Mutational review of a minibinder against a YopX family protein

The target is a YopX family protein from Lactobacillales, or possibly one domain of it. Its binding site is made mostly of strands and their adjoining loops, and includes the N-terminal segment.

Target sequence: MATMIKFRAWNGYRKIMADYVSAIQNGDTQGTPSSVNVIVDGKNETWDIKNDDVELLKFTGLKDMNGKDIYEGDILENRKYRSTVKFANGKFLADVVGTISRFDLIGETHGSKVIGNVHQNPEISEE

Starting binder, 68 residues: DEEIKIELEEVEYRGIRVSPYAEVKDGILYVYLVNDGEEIEVVPVEVKNPTEEQIKAIAEWIIKQLQR

This is the structural model for those sequences.
């Protein structure tokens, strides 16, 4: 099984989340990509990184209890609590909602499912 | 048809030191992170006749996204 680094993209202007980034486009500006190709509801779209306020969200390399890919910004739920997926200090963490507790994400995957993300579902991460 | 490969400075990714490189094949730029022979492919970038400087800048941009 090939290991892949990939991204999900949030469009901060339109307030929508792409399913994944399929390519990053080189524009005419030297040294900086200008846009990303994304898949949204099965359709190819091109988003301008600057004008669409695009935020790239990292794939963690891990899957939840149902085999769903876990991305940065995802909200996880287990029998006891909800947490948000963050990247800090070179690793992915699960920050428990409403507390100061944070856990290494790798230890949370078997008992947790993705229920949303902080961009599309900010109300779920609030308590 | 021409193949361009550019090695980049070693970086730390997820607690592991990796040796990135970028290559262009058939108008698509690929960025790889290498640790002890294991390659990780990053999202492809569509390019048109990129200079080596553009390839390096794009690859460095992608690596910065991975590290933030």

The starting binder meets the target mainly through its fourth strand and its helix. The strand pairs with the backbone of target Ile24, while the helix lies across target Ile5, Phe7, Ile24, Pro33 and Leu56. A binder loop reaches target Phe87 and Phe92.

All structures here are computer models, and every effect on binding is predicted from them, not measured. Mutations always refer to the binder, and each mutant is made from and compared with the working design, the best one up to that point.

The first mutant, E41V+Q67N, changes strand residue Glu41, which grazes target Thr3, Met4 and Ile5, and helix residue Gln67, which just reaches target Phe87. Predicted affinity is about the same, and the starting binder remains the working design. Binder Val41 forms backbone hydrogen bonds with target Thr3 and Ile5, and binder Val43 with Ile5, but this added pairing brings no net gain.

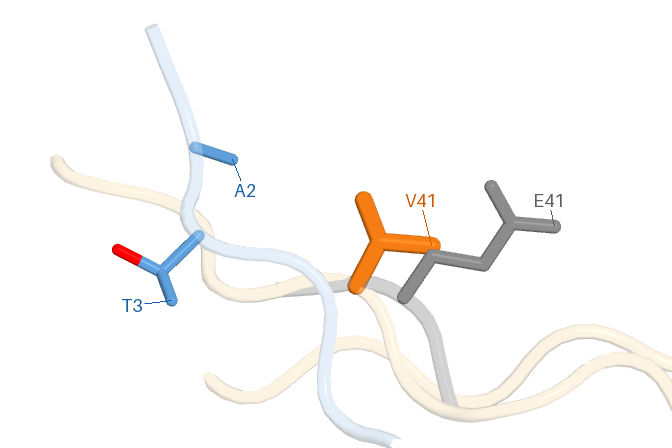
E41V near target Ala2 and Thr3, with the old side chain in gray, the new one in orange and target residues in blue. Each close-up shows one of several predicted models, with close polar atoms joined by dashes; a bond that most other predictions lack is treated as absent in the text.

V45S+E46N alters two strand neighbours: Val45 rests on target Ile24, and Glu46 lies against target Ala23 while pairing with the Ile24 backbone. The mutant is predicted to bind about as tightly and is set aside. Both new residues make only faint contact, while binder Leu33 and Val43 settle against target Ile5 and Ile24, respectively, which may offset the loss.

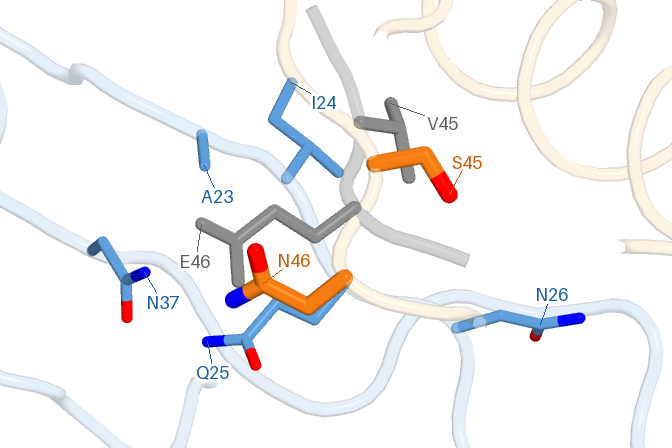
V45S+E46N beside target Ala23, Ile24, Gln25, Asn26 and Asn37.

V45Q+I58Y replaces Val45, on target Ile24, together with helix residue Ile58, on target Asn26 and Pro33. Predicted affinity falls, and the mutant is dropped. It has no reliable modelled placement, so its contacts are unknown. A polar glutamine may suit the hydrophobic surface poorly, or tyrosine may be too large for the space under the helix.

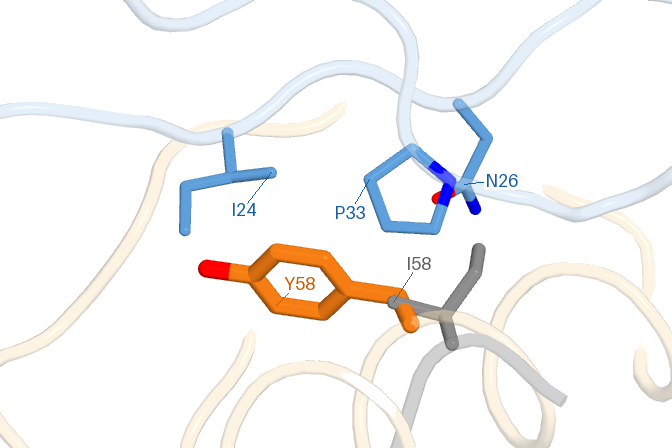
I58Y with target Ile24, Asn26 and Pro33.

In Y13E+E38D, the original Tyr13 brushes target Ile5, and Glu38 has no lasting contact. The pair is predicted to destabilize the complex and is not kept. No dependable binding arrangement emerges. Such sparse contacts do not explain the result, though losing an aromatic residue from the first strand could disturb the binder's own fold.

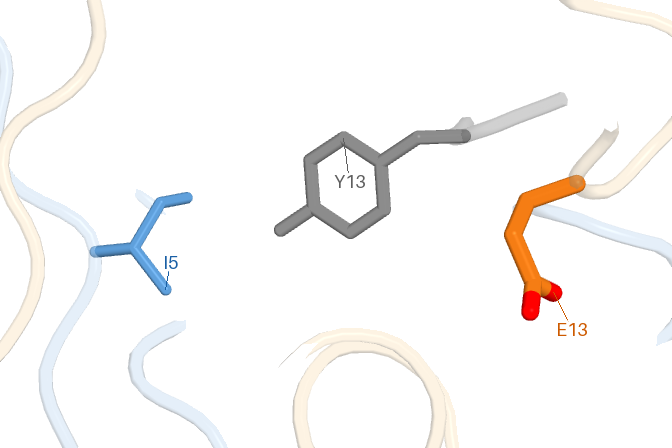
Y13E near target Ile5, with the mutant overlaid on the earlier design's pose.

V47E+A57S changes loop residue Val47, which has no steady partner, and helix residue Ala57, which sits against target Gly31. There is little change in predicted affinity, so the working design stands. Binder Glu47 hydrogen bonds to target Asn26, and binder Ser57 to the backbone of target Gln30 and Gly31. These bonds may only repay the cost of taking polar groups out of water.

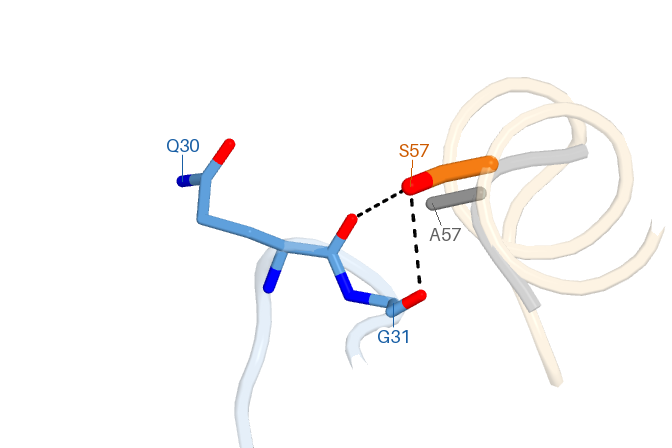
A57S beside target Gln30 and Gly31.

E38D+L66Q combines the mutation at Glu38, away from steady contact, with one at helix residue Leu66, which lies on target Ile5 and Phe7. This mutant is predicted to bind far more weakly and is discarded. It cannot be placed on the target with confidence. Putting an amide against two hydrophobic side chains is the likeliest cause, although E38D appears in both this mutant and the weaker Y13E pair and may contribute.

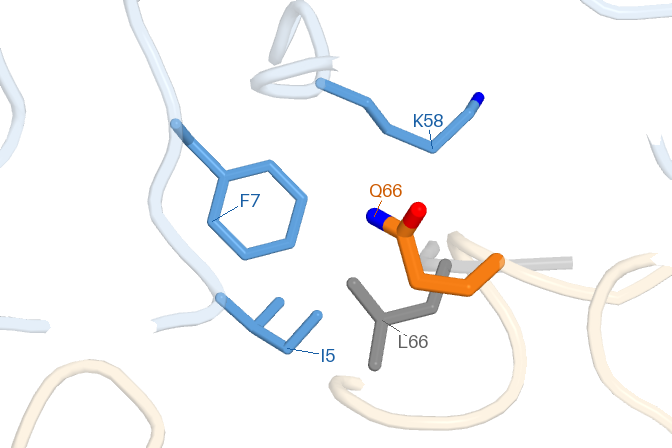
L66Q with target Ile5, Phe7 and Lys58, the mutant overlaid on the earlier design's pose.

R14M+V45I replaces loop residue Arg14, which leans on target Phe87 and Phe92, and Val45, on target Ile24. Predicted affinity rises, and both mutations enter the working design. Binder Met14 contacts target Phe87 and Ala88, and binder Ile45 covers target Ala23 as well as Ile24. An uncharged chain plausibly suits the aromatic patch, and isoleucine adds nonpolar surface, but their contributions cannot be separated.

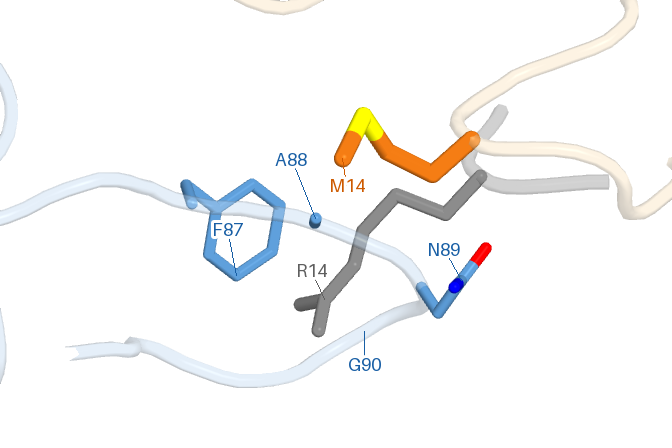
R14M with target Phe87, Ala88, Asn89 and Gly90, the old binder overlaid on the new pose.

E39V+E46G removes two strand glutamates. Glu39 skims target Met1 and Ala2, while Glu46 touches target Ala23 and pairs with the backbone of Ser22 and Ile24. Together the mutations are predicted to stabilize the complex, and both are carried forward. Binder Val39 takes over contact with target Ala2 from Val42, Gly46 keeps the backbone pairing, and Ile45 spreads onto target Val21 and Ser22. The strand may seat more closely, outweighing a lost salt bridge between binder Arg68 and target Glu55.

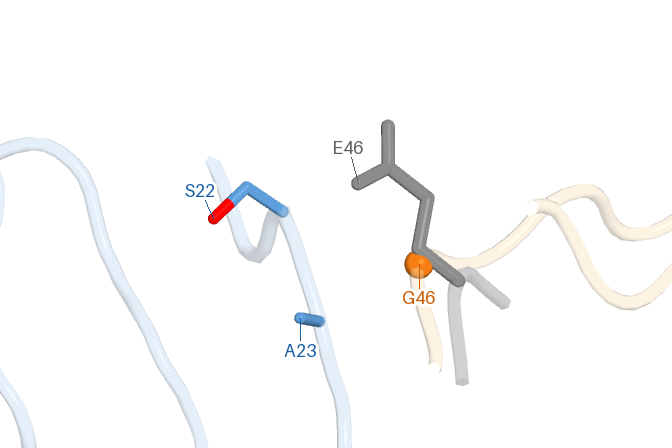
E46G next to target Ser22 and Ala23.

R68P changes the binder's last residue, whose arginine hydrogen bonds to the backbone of target Leu56 and forms a salt bridge with target Glu72. The mutant is predicted to bind more weakly, so arginine stays. Proline touches target Phe87 but makes neither polar interaction, and binder Val39 loses target Ala2. The new contact seems a poor exchange for the arginine's anchoring.

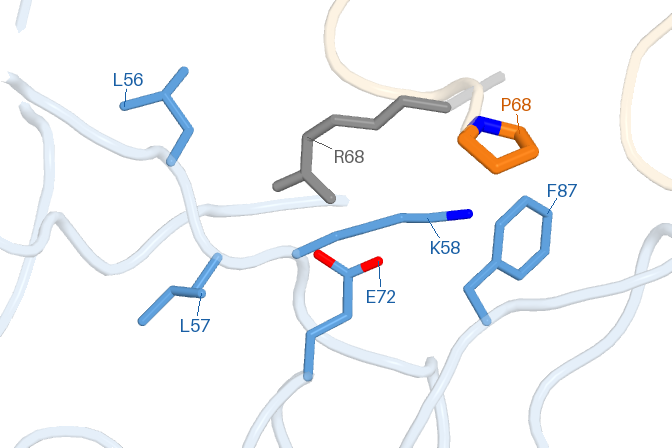
R68P among target Leu56, Leu57, Lys58, Glu72 and Phe87.

A57S+W61F acts on the helix, where Ala57 now only grazes target Asn26, Gly31 and Pro33, and Trp61 covers target Ile24, Pro33, Ile49 and Leu56. Tighter binding is predicted, and this becomes the working design. Binder Ser57 hydrogen bonds to target Asn26 and the Gly31 backbone. Phe61 keeps the tryptophan's partners except Ile49, and binder Gln65 gains contact with target Phe7. Since A57S brought no gain alongside V47E, the smaller ring may be what helps the helix settle, but neither mutation is tested alone.

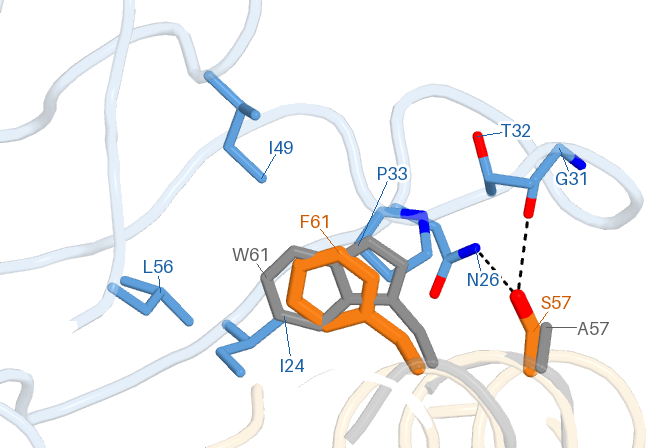
A57S+W61F with target Ile24, Asn26, Gly31, Pro33, Ile49 and Leu56.

Q54E+F61M replaces helix residue Gln54, against target Asn26 and Thr29, and Phe61, against target Ile24, Pro33 and Leu56. Predicted affinity falls, and neither mutation is retained. Methionine reaches the same partners as the ring, but binder Glu54 loses target Thr29, and binder Arg68 loses its bond to the target Leu56 backbone. A flexible chain may fill this patch less well than a ring, or the new charge may be costly.

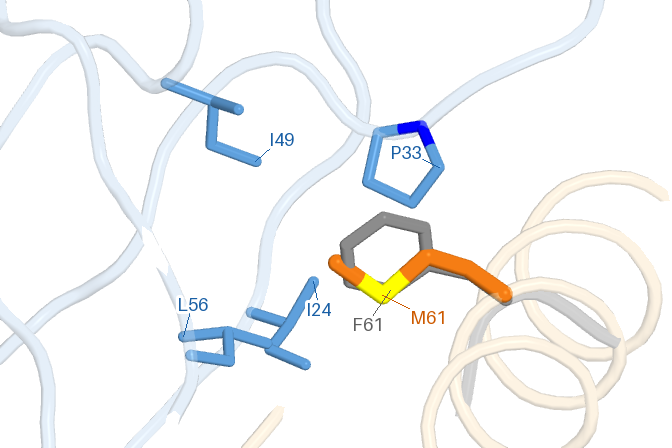
F61M facing target Ile24, Pro33, Ile49 and Leu56.

E41G removes a strand side chain that by now rests on target Ile5. This single mutation is predicted to stabilize the complex and joins the working design. Glycine itself hardly meets the target, but binder Tyr13 and Leu66 close onto target Ile5. Binder Met14 trades target Gly90 for Phe92, and Ile45 releases target Val21. The benefit probably comes from making room for other residues, which fits the lack of gain with valine here in E41V+Q67N.

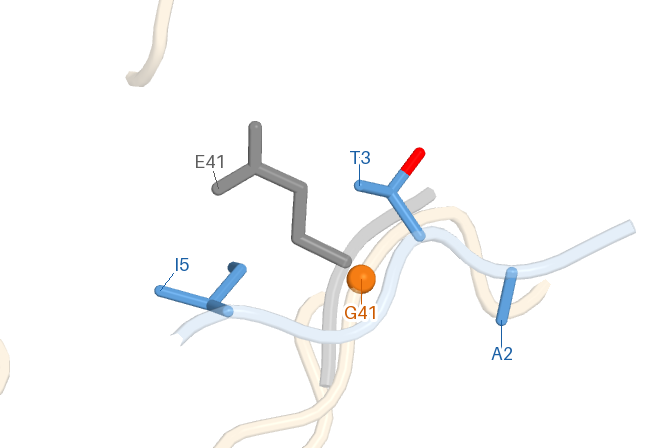
E41G near target Ala2, Thr3 and Ile5.

L33M+Q65V changes Leu33, on the third strand against target Ile5, and helix residue Gln65, which lies on target Phe7 and Leu56 and bonds through its backbone to target Lys58. Predicted affinity holds roughly level, and the mutant is not adopted. Binder Val65 keeps all of the glutamine's contacts, suggesting that the amide is dispensable, while Met33 only brushes target Ile5.

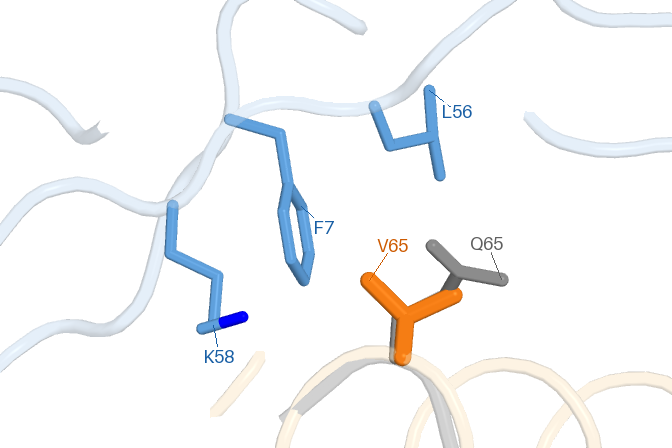
Q65V with target Phe7, Leu56 and Lys58.

L33M+Q67E again replaces Leu33 on target Ile5, now with Gln67, at the fringe of target Phe87. The pair is predicted to destabilize the complex greatly and is rejected. The new side chains keep those contacts, but the strand pairing shifts: binder Ile40 bonds to target Met4 instead of Thr3, and binder Val42 loses its backbone bonds to target Thr3 and Ile5. That slip probably explains the loss. Because L33M is tolerated alongside Q65V, suspicion falls on the new glutamate or on the combination.

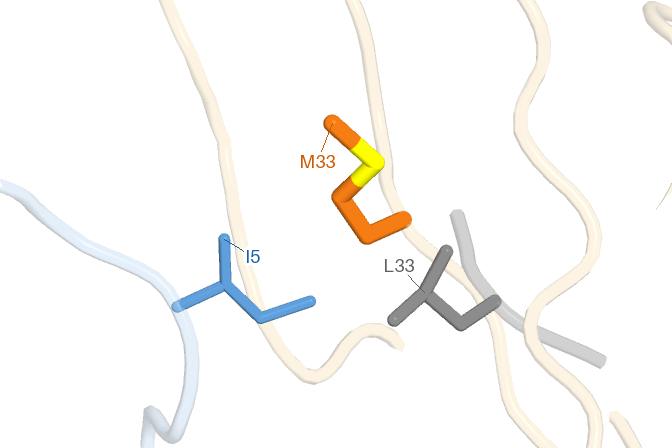
L33M beside target Ile5.

In K48R+I62K, the original Lys48 sits in a loop just within reach of target Gln25, and helix residue Ile62 presses on target Phe7 and Ile24. Predicted affinity falls sharply, leaving the working design as it is. The mutant has no trustworthy bound model. Lysine to arginine is a mild change at the periphery, so burying a charge at position 62 is the more probable cause.

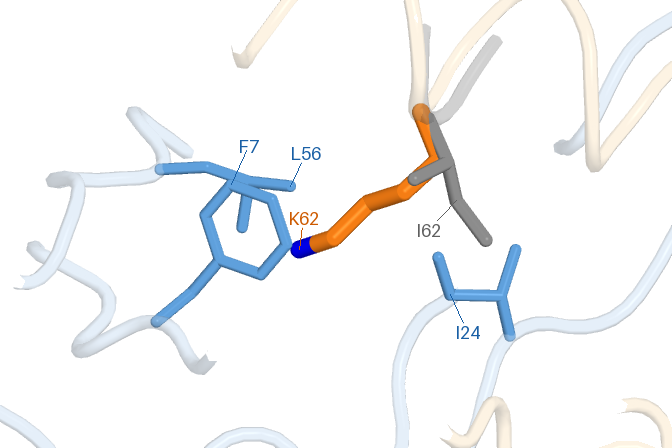
I62K with target Phe7, Ile24 and Leu56, the mutant overlaid on the earlier design's pose.

P50V+Q65V changes loop residue Pro50, which has no persistent target contact, and Gln65, which meets target Phe7, Leu56 and Lys58. The complex is predicted to be about as stable as before, and neither mutation is taken up. Binder Val50 stays off the interface and Val65 again preserves the contacts, supporting the view that position 65 accepts either side chain.

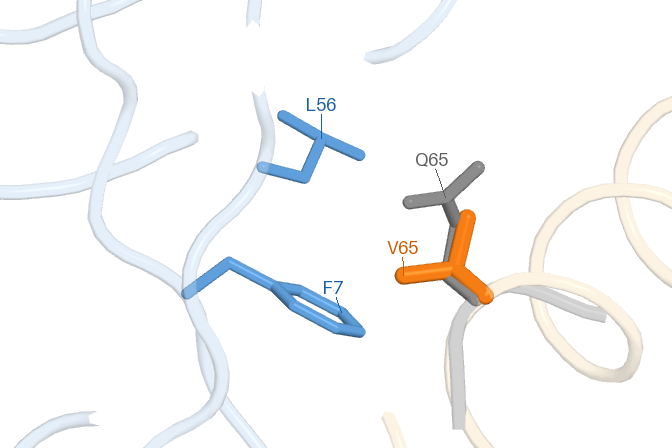
Q65V against target Phe7 and Leu56.

The best design overall is the one reached with E41G, carrying R14M+E39V+E41G+V45I+E46G+A57S+W61F. It is predicted to bind far more tightly than the starting binder, and its interface is modelled with confidence.

Final binder: DEEIKIELEEVEYMGIRVSPYAEVKDGILYVYLVNDGEVIGVVPIGVKNPTEEQIKSIAEFIIKQLQR

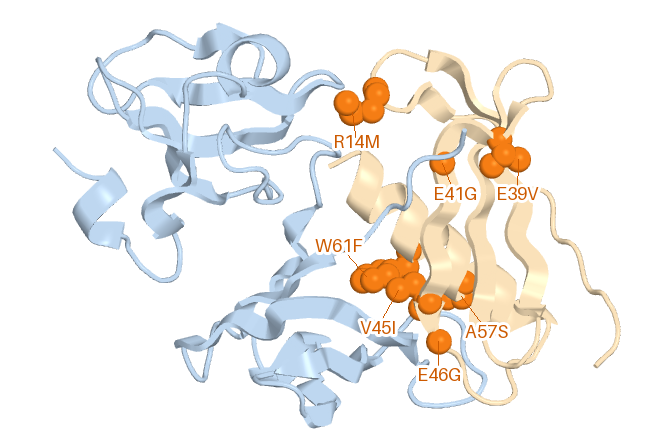
The whole final complex, with the target in pale blue, the binder in pale orange and side chains that differ from the start as orange spheres.

Against this target, the predictions favor a binder strand that pairs with two stretches of target backbone: binder Ile40 and Val42 with target Thr3 and Ile5, and binder Gly46 with target Ser22 and Ile24. Along this strand they prefer small or nonpolar residues, with valine at 39, glycine at 41 and 46, and isoleucine at 45, though only Gly41 is shown to help on its own. Binder Tyr13, Leu33 and Val43 gather around target Ile5, and Met14 meets target Phe92.

On the binder helix, the predictions favor aliphatic side chains at 58, 62 and 66 and phenylalanine at 61, covering target Ile5, Phe7, Ile24, Pro33 and Leu56. Position 65 takes glutamine or valine. Polar residues fit at the edges: binder Gln54 and Ser57 by the target loop from Asn26 to Gly31, and binder Arg68 by target Glu72 and the Leu56 backbone.

The changes to avoid, judged mostly from paired mutations, are charged or polar residues at binder positions 62 and 66, proline in place of Arg68, and anything that shifts the strand pairing. Glutamate at 13, 54 or 67, aspartate at 38, glutamine at 45, tyrosine at 58 and methionine at 61 also call for caution, since each appears in a mutant predicted to bind more weakly.